Side-chain replacements in a minibinder against a Bacteroides leucine-rich repeat protein

The target was a leucine-rich repeat domain-containing protein from Bacteroides thetaiotaomicron.

Target sequence: MDIPGSVTDLGKNTEVSTSQYEGWVFENCTNLSTITLHEGLKKLYVSTFSRCGVVSINIPTTVTDIPDYAFQECQNLERVTWHNGITQIGEAAFLRCRSLKAITIPTGVTVLRNNLFDECANLQYVTLHHNITEIQVRAFT

Starting binder sequence: MEEKYEKLVNKFGIMLIEYDDGSKDYGKMFGFDPEKQSFEEWLEELREFAKEENFSEEEIENIIESMKEEYNQ

The two are predicted to dock like this:
Amino acid sequence: MDIPGSVTDLGKNTEVSTSQYEGWVFENCTNLSTITLHEGLKKLYVSTFSRCGVVSINIPTTVTDIPDYAFQECQNLERVTWHNGITQIGEAAFLRCRSLKAITIPTGVTVLRNNLFDECANLQYVTLHHNITEIQVRAFT
Amino acid sequence: MEEKYEKLVNKFGIMLIEYDDGSKDYGKMFGFDPEKQSFEEWLEELREFAKEENFSEEEIENIIESMKEEYNQ
């Protein structure tokens, strides 16, 4: 699936009063293996790709925040390509990414939040920077 | 990454954490199966493999200590 370059906000739902509902555009899309995000994209919302079937994803340089649960239970996700302009990665953003084998934490990120890579059973290679000041509960359990 | 680290990580199913200064730490024991062998037997195999692959004694002891910490959690 190719998200048009004119889209700036992905996963926003004006009918929802809580953040847990804003990201469900691709939630539970277990058969969706390919999504292209263009450099016009500015914001991802909570759970936008939760339980999505994506194998790899490139985060555009215009996106600086990965929200809570963004890729939760993306069981086929093997590779995340992102950039050092990212400054925030939300709680449980990659919870149960069971196919993720390696990750390099962006240099702009100083806190690894709760459950960030919890139950990433194949995550063998992690690159950290000494800028990390806090690793919260179950970030790598 | 040097080939010996890839061999170790893949053979024993452990996590390698690498810092930007090149220093390394280790976690998780995906490759340890208590139904197949005791933890002490697994550690002995890991130690012998690391010796064969020319890890320094200091690095071997760091790996072993990291695995003991993981086992006791």
């Amino acid at each position: 699936m190719d998200i048009p370059g004119s889209v700036t906000d992905l996963g926003k739902n004006t009918e929802v009063s809580t953040s847990q509902y804003e990201g469900w555009v691709f939630e539970n899309c277990t058969n969706l293996s390919t999504i292209t995000l263009h450099e016009g994209l500015k914001k991802l919302y909570v759970s936008t790709f939760s339980r999505c079937g994506v194998v790899s994803i490139n985060i555009p340089t215009t996106v600086t925040d990965i929200p809570d649960y963004a890729f939760q239970e993306c069981q086929n996700l093997e590779r995340v390509t992102w950039h050092n302009g990212i400054t925030q990665i939300g709680e449980a953003a990659f919870l149960r990414c069971r196919s993720l084998k390696a990750i390099t934490i962006p240099t702009g990120v100083t806190v690894l939040r709760n459950n960030l890579f919890d139950e990433c059973a194949n995550l063998q290679y992690v690159t950290l920077h000494h800028n990390i000041t806090e690793i919260q509960v179950r970030a790598f359990t | 990454m040097e080939e010996k680290y890839e061999k170790l990580v893949n053979k024993f199913g452990i996590m390698l954490i690498e810092y930007d200064d090149g220093s390394k730490d280790y976690g998780k024991m995906f490759g340890f199966d208590p139904e197949k062998q005791s933890f002490e037997e697994w550690l002995e195999e890991l130690r012998e493999f690391a010796k064969e692959e020319n890890f320094s004694e200091e690095e071997i002891e760091n790996i072993i200590e990291s695995m003991k910490e993981e086992y006791n959690q």

All structures here were modeled, and every effect on binding is a prediction drawn from them, not a measurement.

1. Changing the binder's isoleucine 17 to phenylalanine left predicted binding about level. Ile17, in the binder's first strand, had rested against target Leu128. A ring would keep that contact hydrophobic, but the variant could not be placed on the target with confidence, so its contacts were unknown. The starting design remained the current lead.

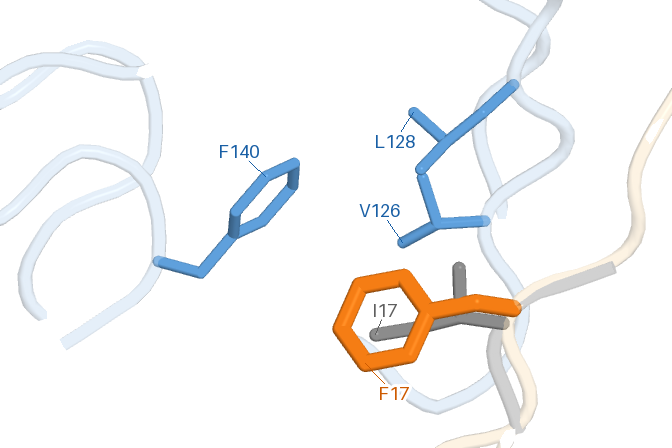
Isoleucine 17 to phenylalanine with target Val126, Leu128 and Phe140, showing the old side chain in gray, the new one in orange and target residues in blue. Only one of the repeated predictions is pictured each time, with dashes for its possible hydrogen bonds; the text counts only contacts that most of the models share.

2. With binder glutamate 18 changed to proline, computed binding went down. Glu18 had paired its backbone with target Val126 and Leu128, as neighboring strands do in a sheet. No reliable pose emerged, but proline lacks an amide hydrogen and fits poorly within a strand, so it probably disrupted that pairing.

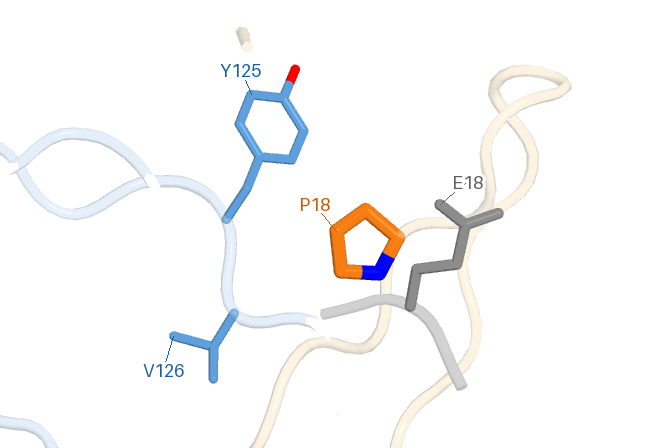
Glutamate 18 to proline, with target Tyr125 and Val126.

3. Three binder replacements, methionine 15 to leucine, tyrosine 19 to asparagine and lysine 28 to valine, together ranked worse. On the strand, Met15 had touched target Leu123, Val126 and Phe140, and Tyr19 had touched Leu128 and His130. Lys28, in a loop, had hydrogen-bonded to the backbone of target Phe140 and Thr141, which a valine side chain cannot do. The new pose was uncertain, and no single replacement could be blamed.

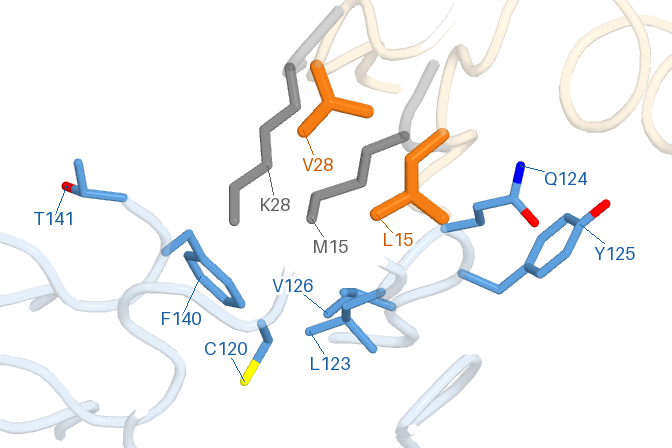
Lysine 28 to valine and methionine 15 to leucine, overlaid on the earlier design's pose, with target residues including Leu123, Val126, Phe140 and Thr141.

4. Replacing binder asparagine 10 with methionine gave a predicted loss. Asn10, in the first helix, had only grazed target Gln124 and Tyr125. So marginal a contact did not explain the result, and the variant had no dependable placement.

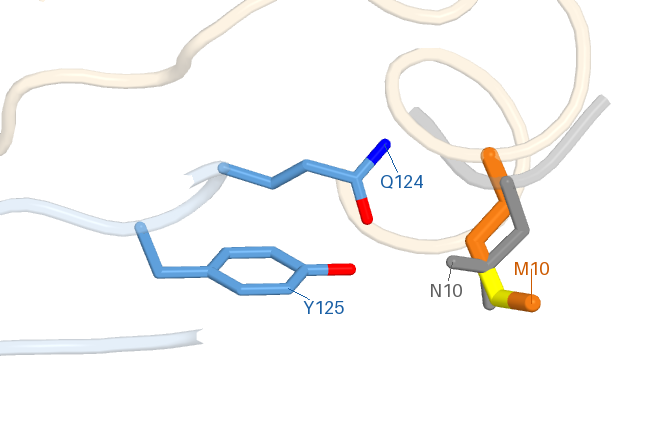
Asparagine 10 to methionine, with target Gln124 and Tyr125.

5. The binder carrying asparagine 10 to glutamine, leucine 16 to histidine and phenylalanine 30 to tryptophan came out behind in the prediction. Leu16 had paired its backbone with target Gln124 and Val126 and lain against Tyr125, while the binder's loop residue Phe30 had met target Ala121 and Leu123. A more polar side chain at 16 or a bulkier one at 30 might have fitted poorly, but the pose was unresolved and neither was tested alone.

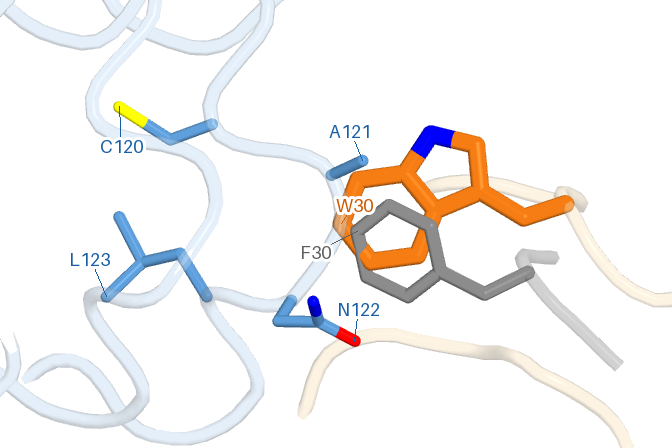
Phenylalanine 30 to tryptophan, with target Cys120, Ala121, Asn122 and Leu123.

6. Changing binder valine 9 to threonine made no appreciable difference to computed binding. From the first helix, Val9 had contacted target Gln124 and Tyr125. Threonine has nearly the same shape, which may explain the tie, although its placement was uncertain.

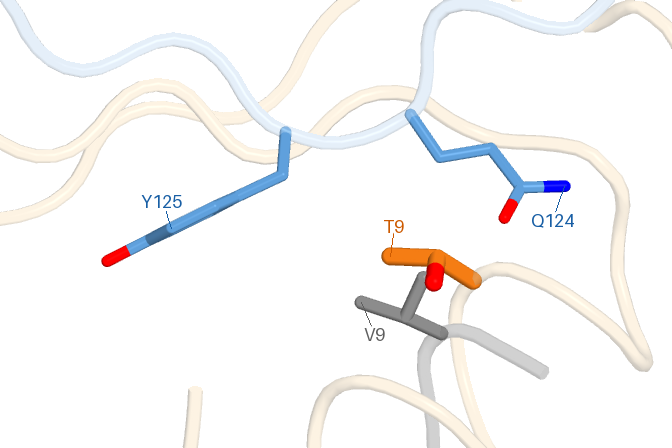
Valine 9 to threonine, with target Gln124 and Tyr125.

7. Combining leucine 16 to tryptophan, lysine 28 to asparagine and phenylalanine 30 to methionine in the binder lowered computed binding. This put a bulky ring where Leu16 had met target Tyr125, shortened the side chain that had reached the target backbone at Phe140 and Thr141, and removed the ring beside Ala121 and Leu123. Without a trustworthy pose, these effects could not be separated.

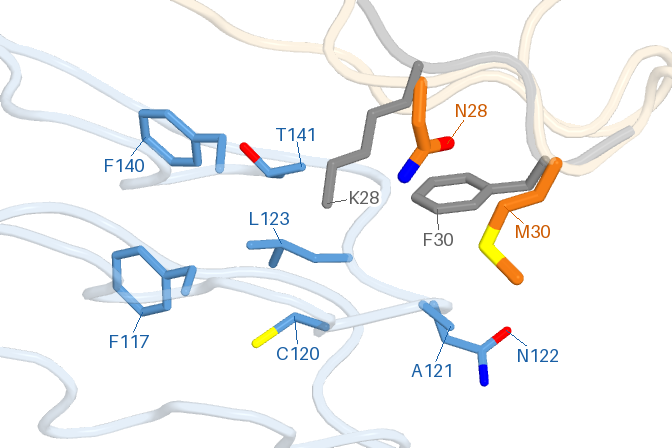
Lysine 28 to asparagine and phenylalanine 30 to methionine, overlaid on the earlier design's pose, with target residues including Ala121, Leu123, Phe140 and Thr141.

8. The variant with binder aspartate 21 changed to asparagine ranked about even with the current lead, still the starting design. Asp21, in the loop after the strand, had hydrogen-bonded to target His130. Asparagine has the same reach and might do likewise, but the model was too uncertain to show it.

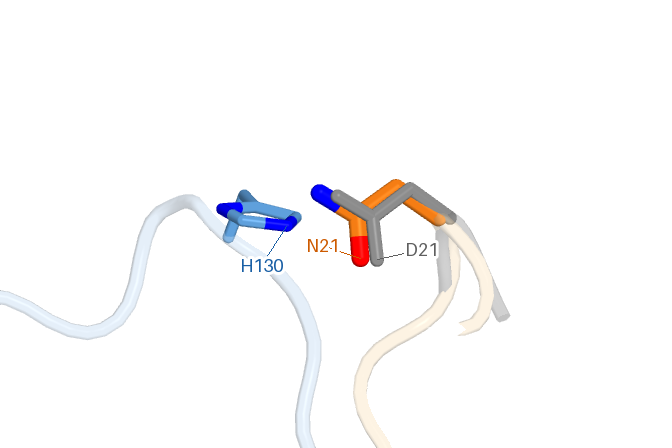
Aspartate 21 to asparagine, with target His130.

9. Changing binder valine 9 to phenylalanine produced a large predicted gain, and this variant became the current lead. Where valine had touched target Gln124 and Tyr125, the ring lay against Asn122, Leu123 and Gln124. Elsewhere, binder Met1 picked up target Gln124, binder Glu18 gained packing and a hydrogen bond with Tyr125, and binder Lys28 lost its hold on Thr141. The larger hydrophobic side chain probably filled space that valine and threonine could not, seating the helix beside the paired strands.

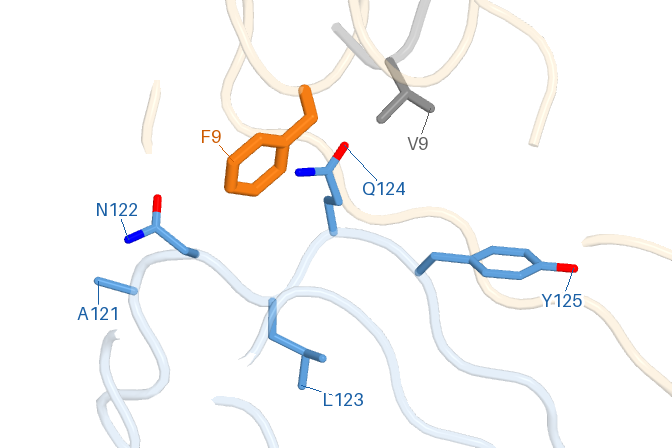
Valine 9 to phenylalanine, with target Ala121 through Tyr125.

10. Computed binding went up when binder lysine 28 was changed to arginine, and the replacement was carried forward. In the current lead, lysine had hydrogen-bonded to the backbone of target Cys120 and Phe140. Arginine gave up the packing against Phe140 but kept those bonds and also reached the backbone of Phe117 and Leu123. Its broad guanidinium group seemed well suited to donating hydrogen bonds to a cluster of carbonyls.

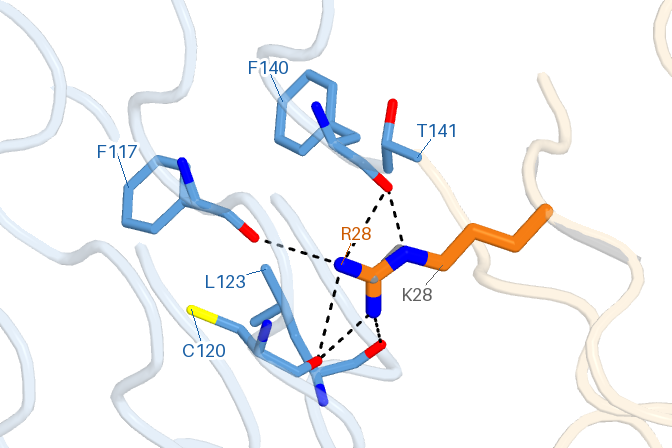
Lysine 28 to arginine, with target Phe117, Cys120, Leu123, Phe140 and Thr141.

11. A variant with binder methionine 1 to leucine, isoleucine 17 to phenylalanine and phenylalanine 30 to aspartate came out ahead in the prediction and became the current lead. Leu1 kept methionine's contacts with target Gln124 and Tyr125, while Phe17 extended beyond Leu128 to Val126 and Phe140. Asp30 made no lasting contact where phenylalanine had touched target Ala121 and Thr141. Binder Met15 also lost target Val126, and binder Arg28 lost its bonds to Leu123 and Phe140. Fuller hydrophobic coverage by Phe17 was a plausible benefit, but that replacement alone had been neutral in the starting design, so the credit belonged to the set.

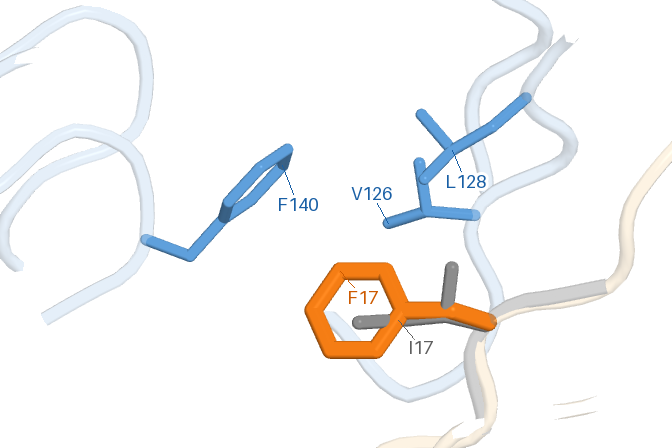
Isoleucine 17 to phenylalanine, with target Val126, Leu128 and Phe140.

12. Changing binder leucine 16 to isoleucine, phenylalanine 17 to leucine and aspartate 21 to glutamate caused a large predicted loss. Each kept its target partners: Ile16 still paired with the strand and touched Tyr125, Leu17 met Val126, Leu128 and Phe140, and Glu21 bonded to His130. The contacts therefore did not explain the drop, although even conservative replacements can alter how closely surfaces fit.

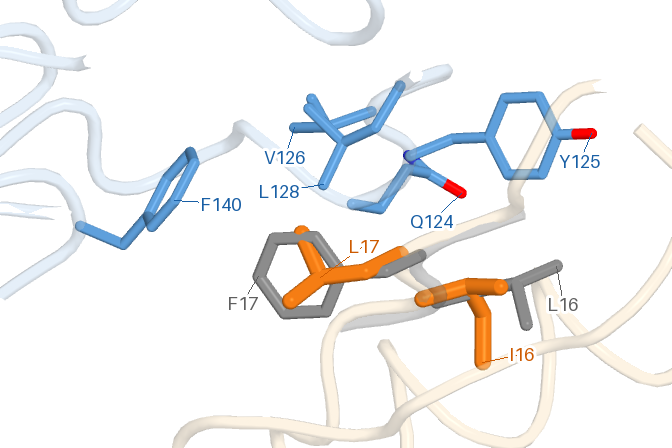
Leucine 16 to isoleucine and phenylalanine 17 to leucine, with target Gln124, Tyr125, Val126, Leu128 and Phe140.

13. The binder with leucine 1 to methionine, leucine 16 to threonine and glutamate 18 to tyrosine ranked far worse. Backbone pairing survived, but Met1 lacked the contact with target Gln124, Thr16 no longer touched Tyr125, and Tyr18 lay against Tyr125 without glutamate's hydrogen bond. Binder Tyr19 also lost target His129. Poorer support around Tyr125 was a likely cause, though this variant could not apportion the loss.

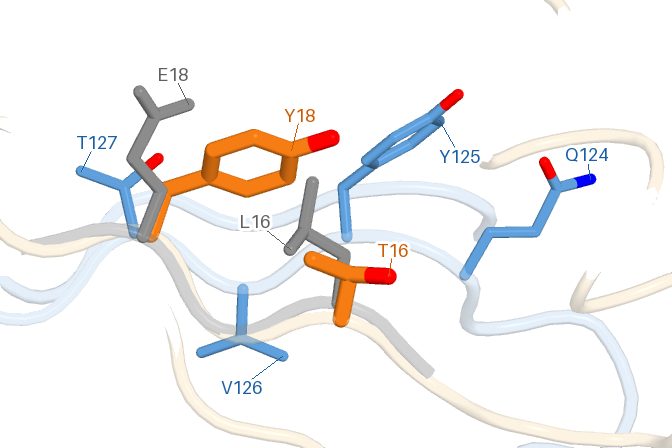
Glutamate 18 to tyrosine and leucine 16 to threonine, with target Gln124 through Thr127.

14. On its own, binder glutamate 18 to phenylalanine sent computed binding sharply down. The backbone still paired with target Val126 and Leu128, and the ring touched Tyr125, but the hydrogen bond to Tyr125 was gone, as was binder Tyr19's contact with His129. Aromatic packing apparently could not stand in for a carboxylate accepting a bond from the tyrosine hydroxyl.

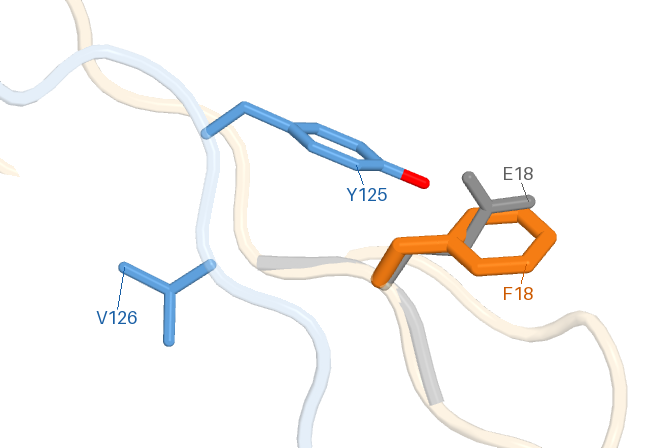
Glutamate 18 to phenylalanine, with target Tyr125 and Val126.

15. A large predicted loss followed the change of binder phenylalanine 9 to glutamine. The ring had covered target Asn122, Leu123 and Gln124, and without it the binder could no longer be positioned reliably. Glutamine is long but flexible and polar, which suggested that the site needed a broad hydrophobic face as well as reach.

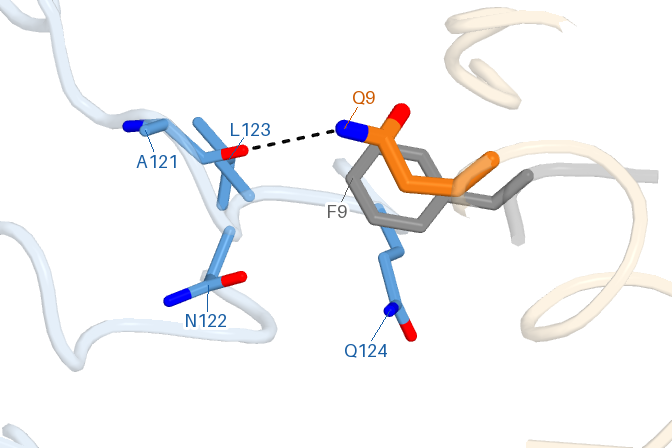
Phenylalanine 9 to glutamine, with target Ala121 through Gln124.

16. With phenylalanine 17 to alanine, glutamate 18 to arginine and tyrosine 19 to phenylalanine, the binder fell far behind in the prediction. These replacements removed the ring over target Val126, Leu128 and Phe140, reversed the charge beside Tyr125, and took the hydroxyl from the residue against Leu128, His129 and His130. The first two were the more drastic changes, but no well-defined pose was available to tell their effects apart.

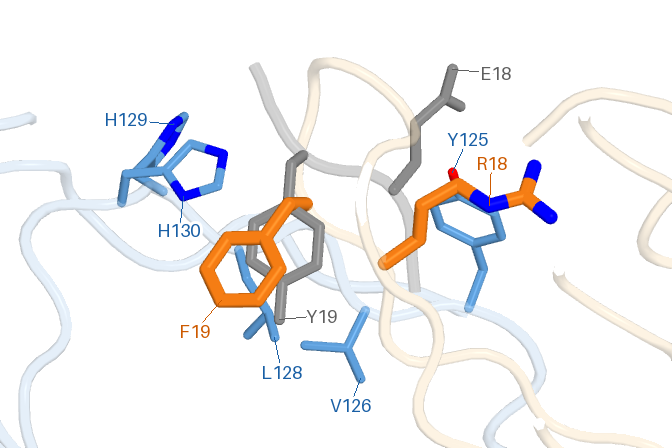
Glutamate 18 to arginine and tyrosine 19 to phenylalanine, with target Tyr125, Val126, Leu128, His129 and His130.

17. Binder glutamate 18 to tyrosine, made alone, ranked far worse. As with phenylalanine, strand pairing and packing against target Tyr125 persisted, while the hydrogen bond to Tyr125 and binder Tyr19's contact with His129 disappeared. A hydroxyl on the ring evidently did not substitute for the carboxylate, and this replacement could have sufficed for the large loss in variant 13.

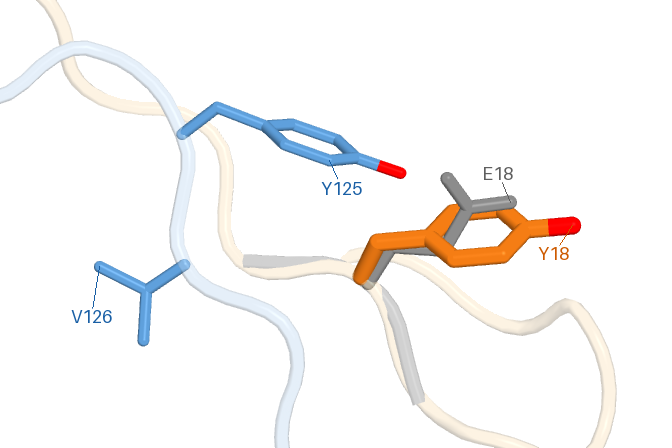
Glutamate 18 to tyrosine, with target Tyr125 and Val126.

18. Computed binding went down with binder aspartate 21 changed to glutamine. Aspartate had packed against and hydrogen-bonded to target His130, which glutamine only brushed. Binder Asp20 took up a bond to His130, and binder Tyr19 lost His129. Since asparagine had been tolerated in the starting design, the added length may have mattered more than the lost charge.

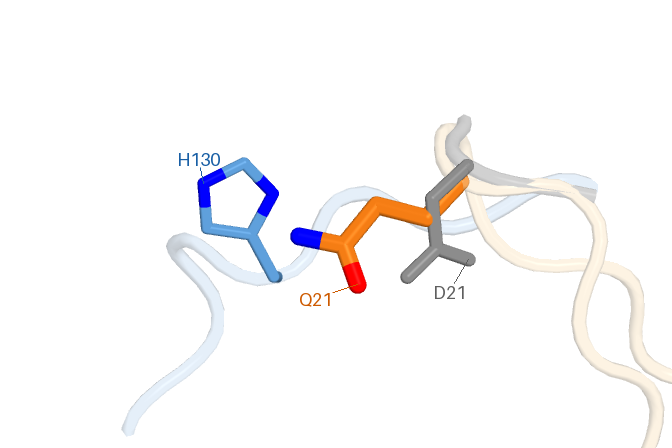
Aspartate 21 to glutamine, with target His130.

19. Changing binder glutamate 6 to arginine gave a predicted loss. At this position in the first helix, both side chains made only glancing contact with target Gln124. The contacts offered no explanation, though the charge reversal might have affected the helix or longer-range electrostatics.

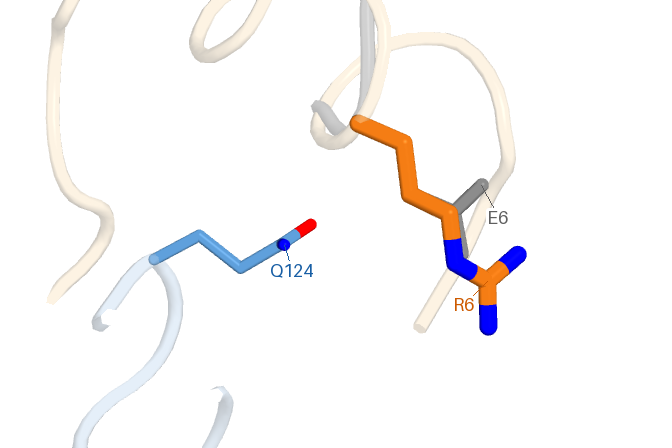
Glutamate 6 to arginine, with target Gln124.

The best design overall was variant 11, which ranked far better than the start and had a confidently predicted interface. It carried methionine 1 to leucine, valine 9 to phenylalanine, isoleucine 17 to phenylalanine, lysine 28 to arginine and phenylalanine 30 to aspartate.

Final binder sequence: LEEKYEKLFNKFGIMLFEYDDGSKDYGRMDGFDPEKQSFEEWLEELREFAKEENFSEEEIENIIESMKEEYNQ

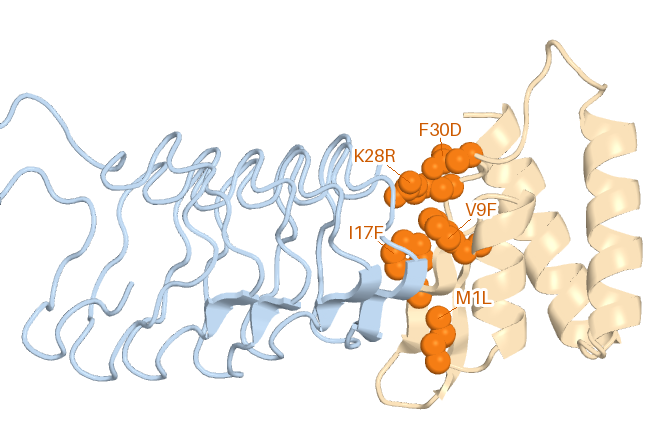
The whole final complex, with the target in pale blue, the binder in pale orange and the side chains that differ from the start as orange spheres.

For this target, the predictions favored a binder strand paired with the target's Gln124 to Leu128 through the backbone of binder residues 16, 18 and 20. The clearest side-chain preferences were a large hydrophobic ring at binder position 9, against target Asn122 to Gln124, and glutamate at 18, hydrogen-bonded to Tyr125. Arginine was preferred to lysine at 28, where the final model retained a bond to the target's Cys120 backbone, and a short polar side chain suited position 21 beside target His130.

With less direct evidence, the predictions supported binder Met15 and Phe17 over the target's hydrophobic Leu123, Val126, Leu128 and Phe140, binder Leu1 and Leu16 against Tyr125, and binder Tyr19 along Leu128 to His130. Position 30 needed no steady contact in the final design. The replacements to avoid, by prediction, were proline, phenylalanine or tyrosine at 18, glutamine at 9 or 21, and, for reasons the contacts left open, methionine at 10 and arginine at 6.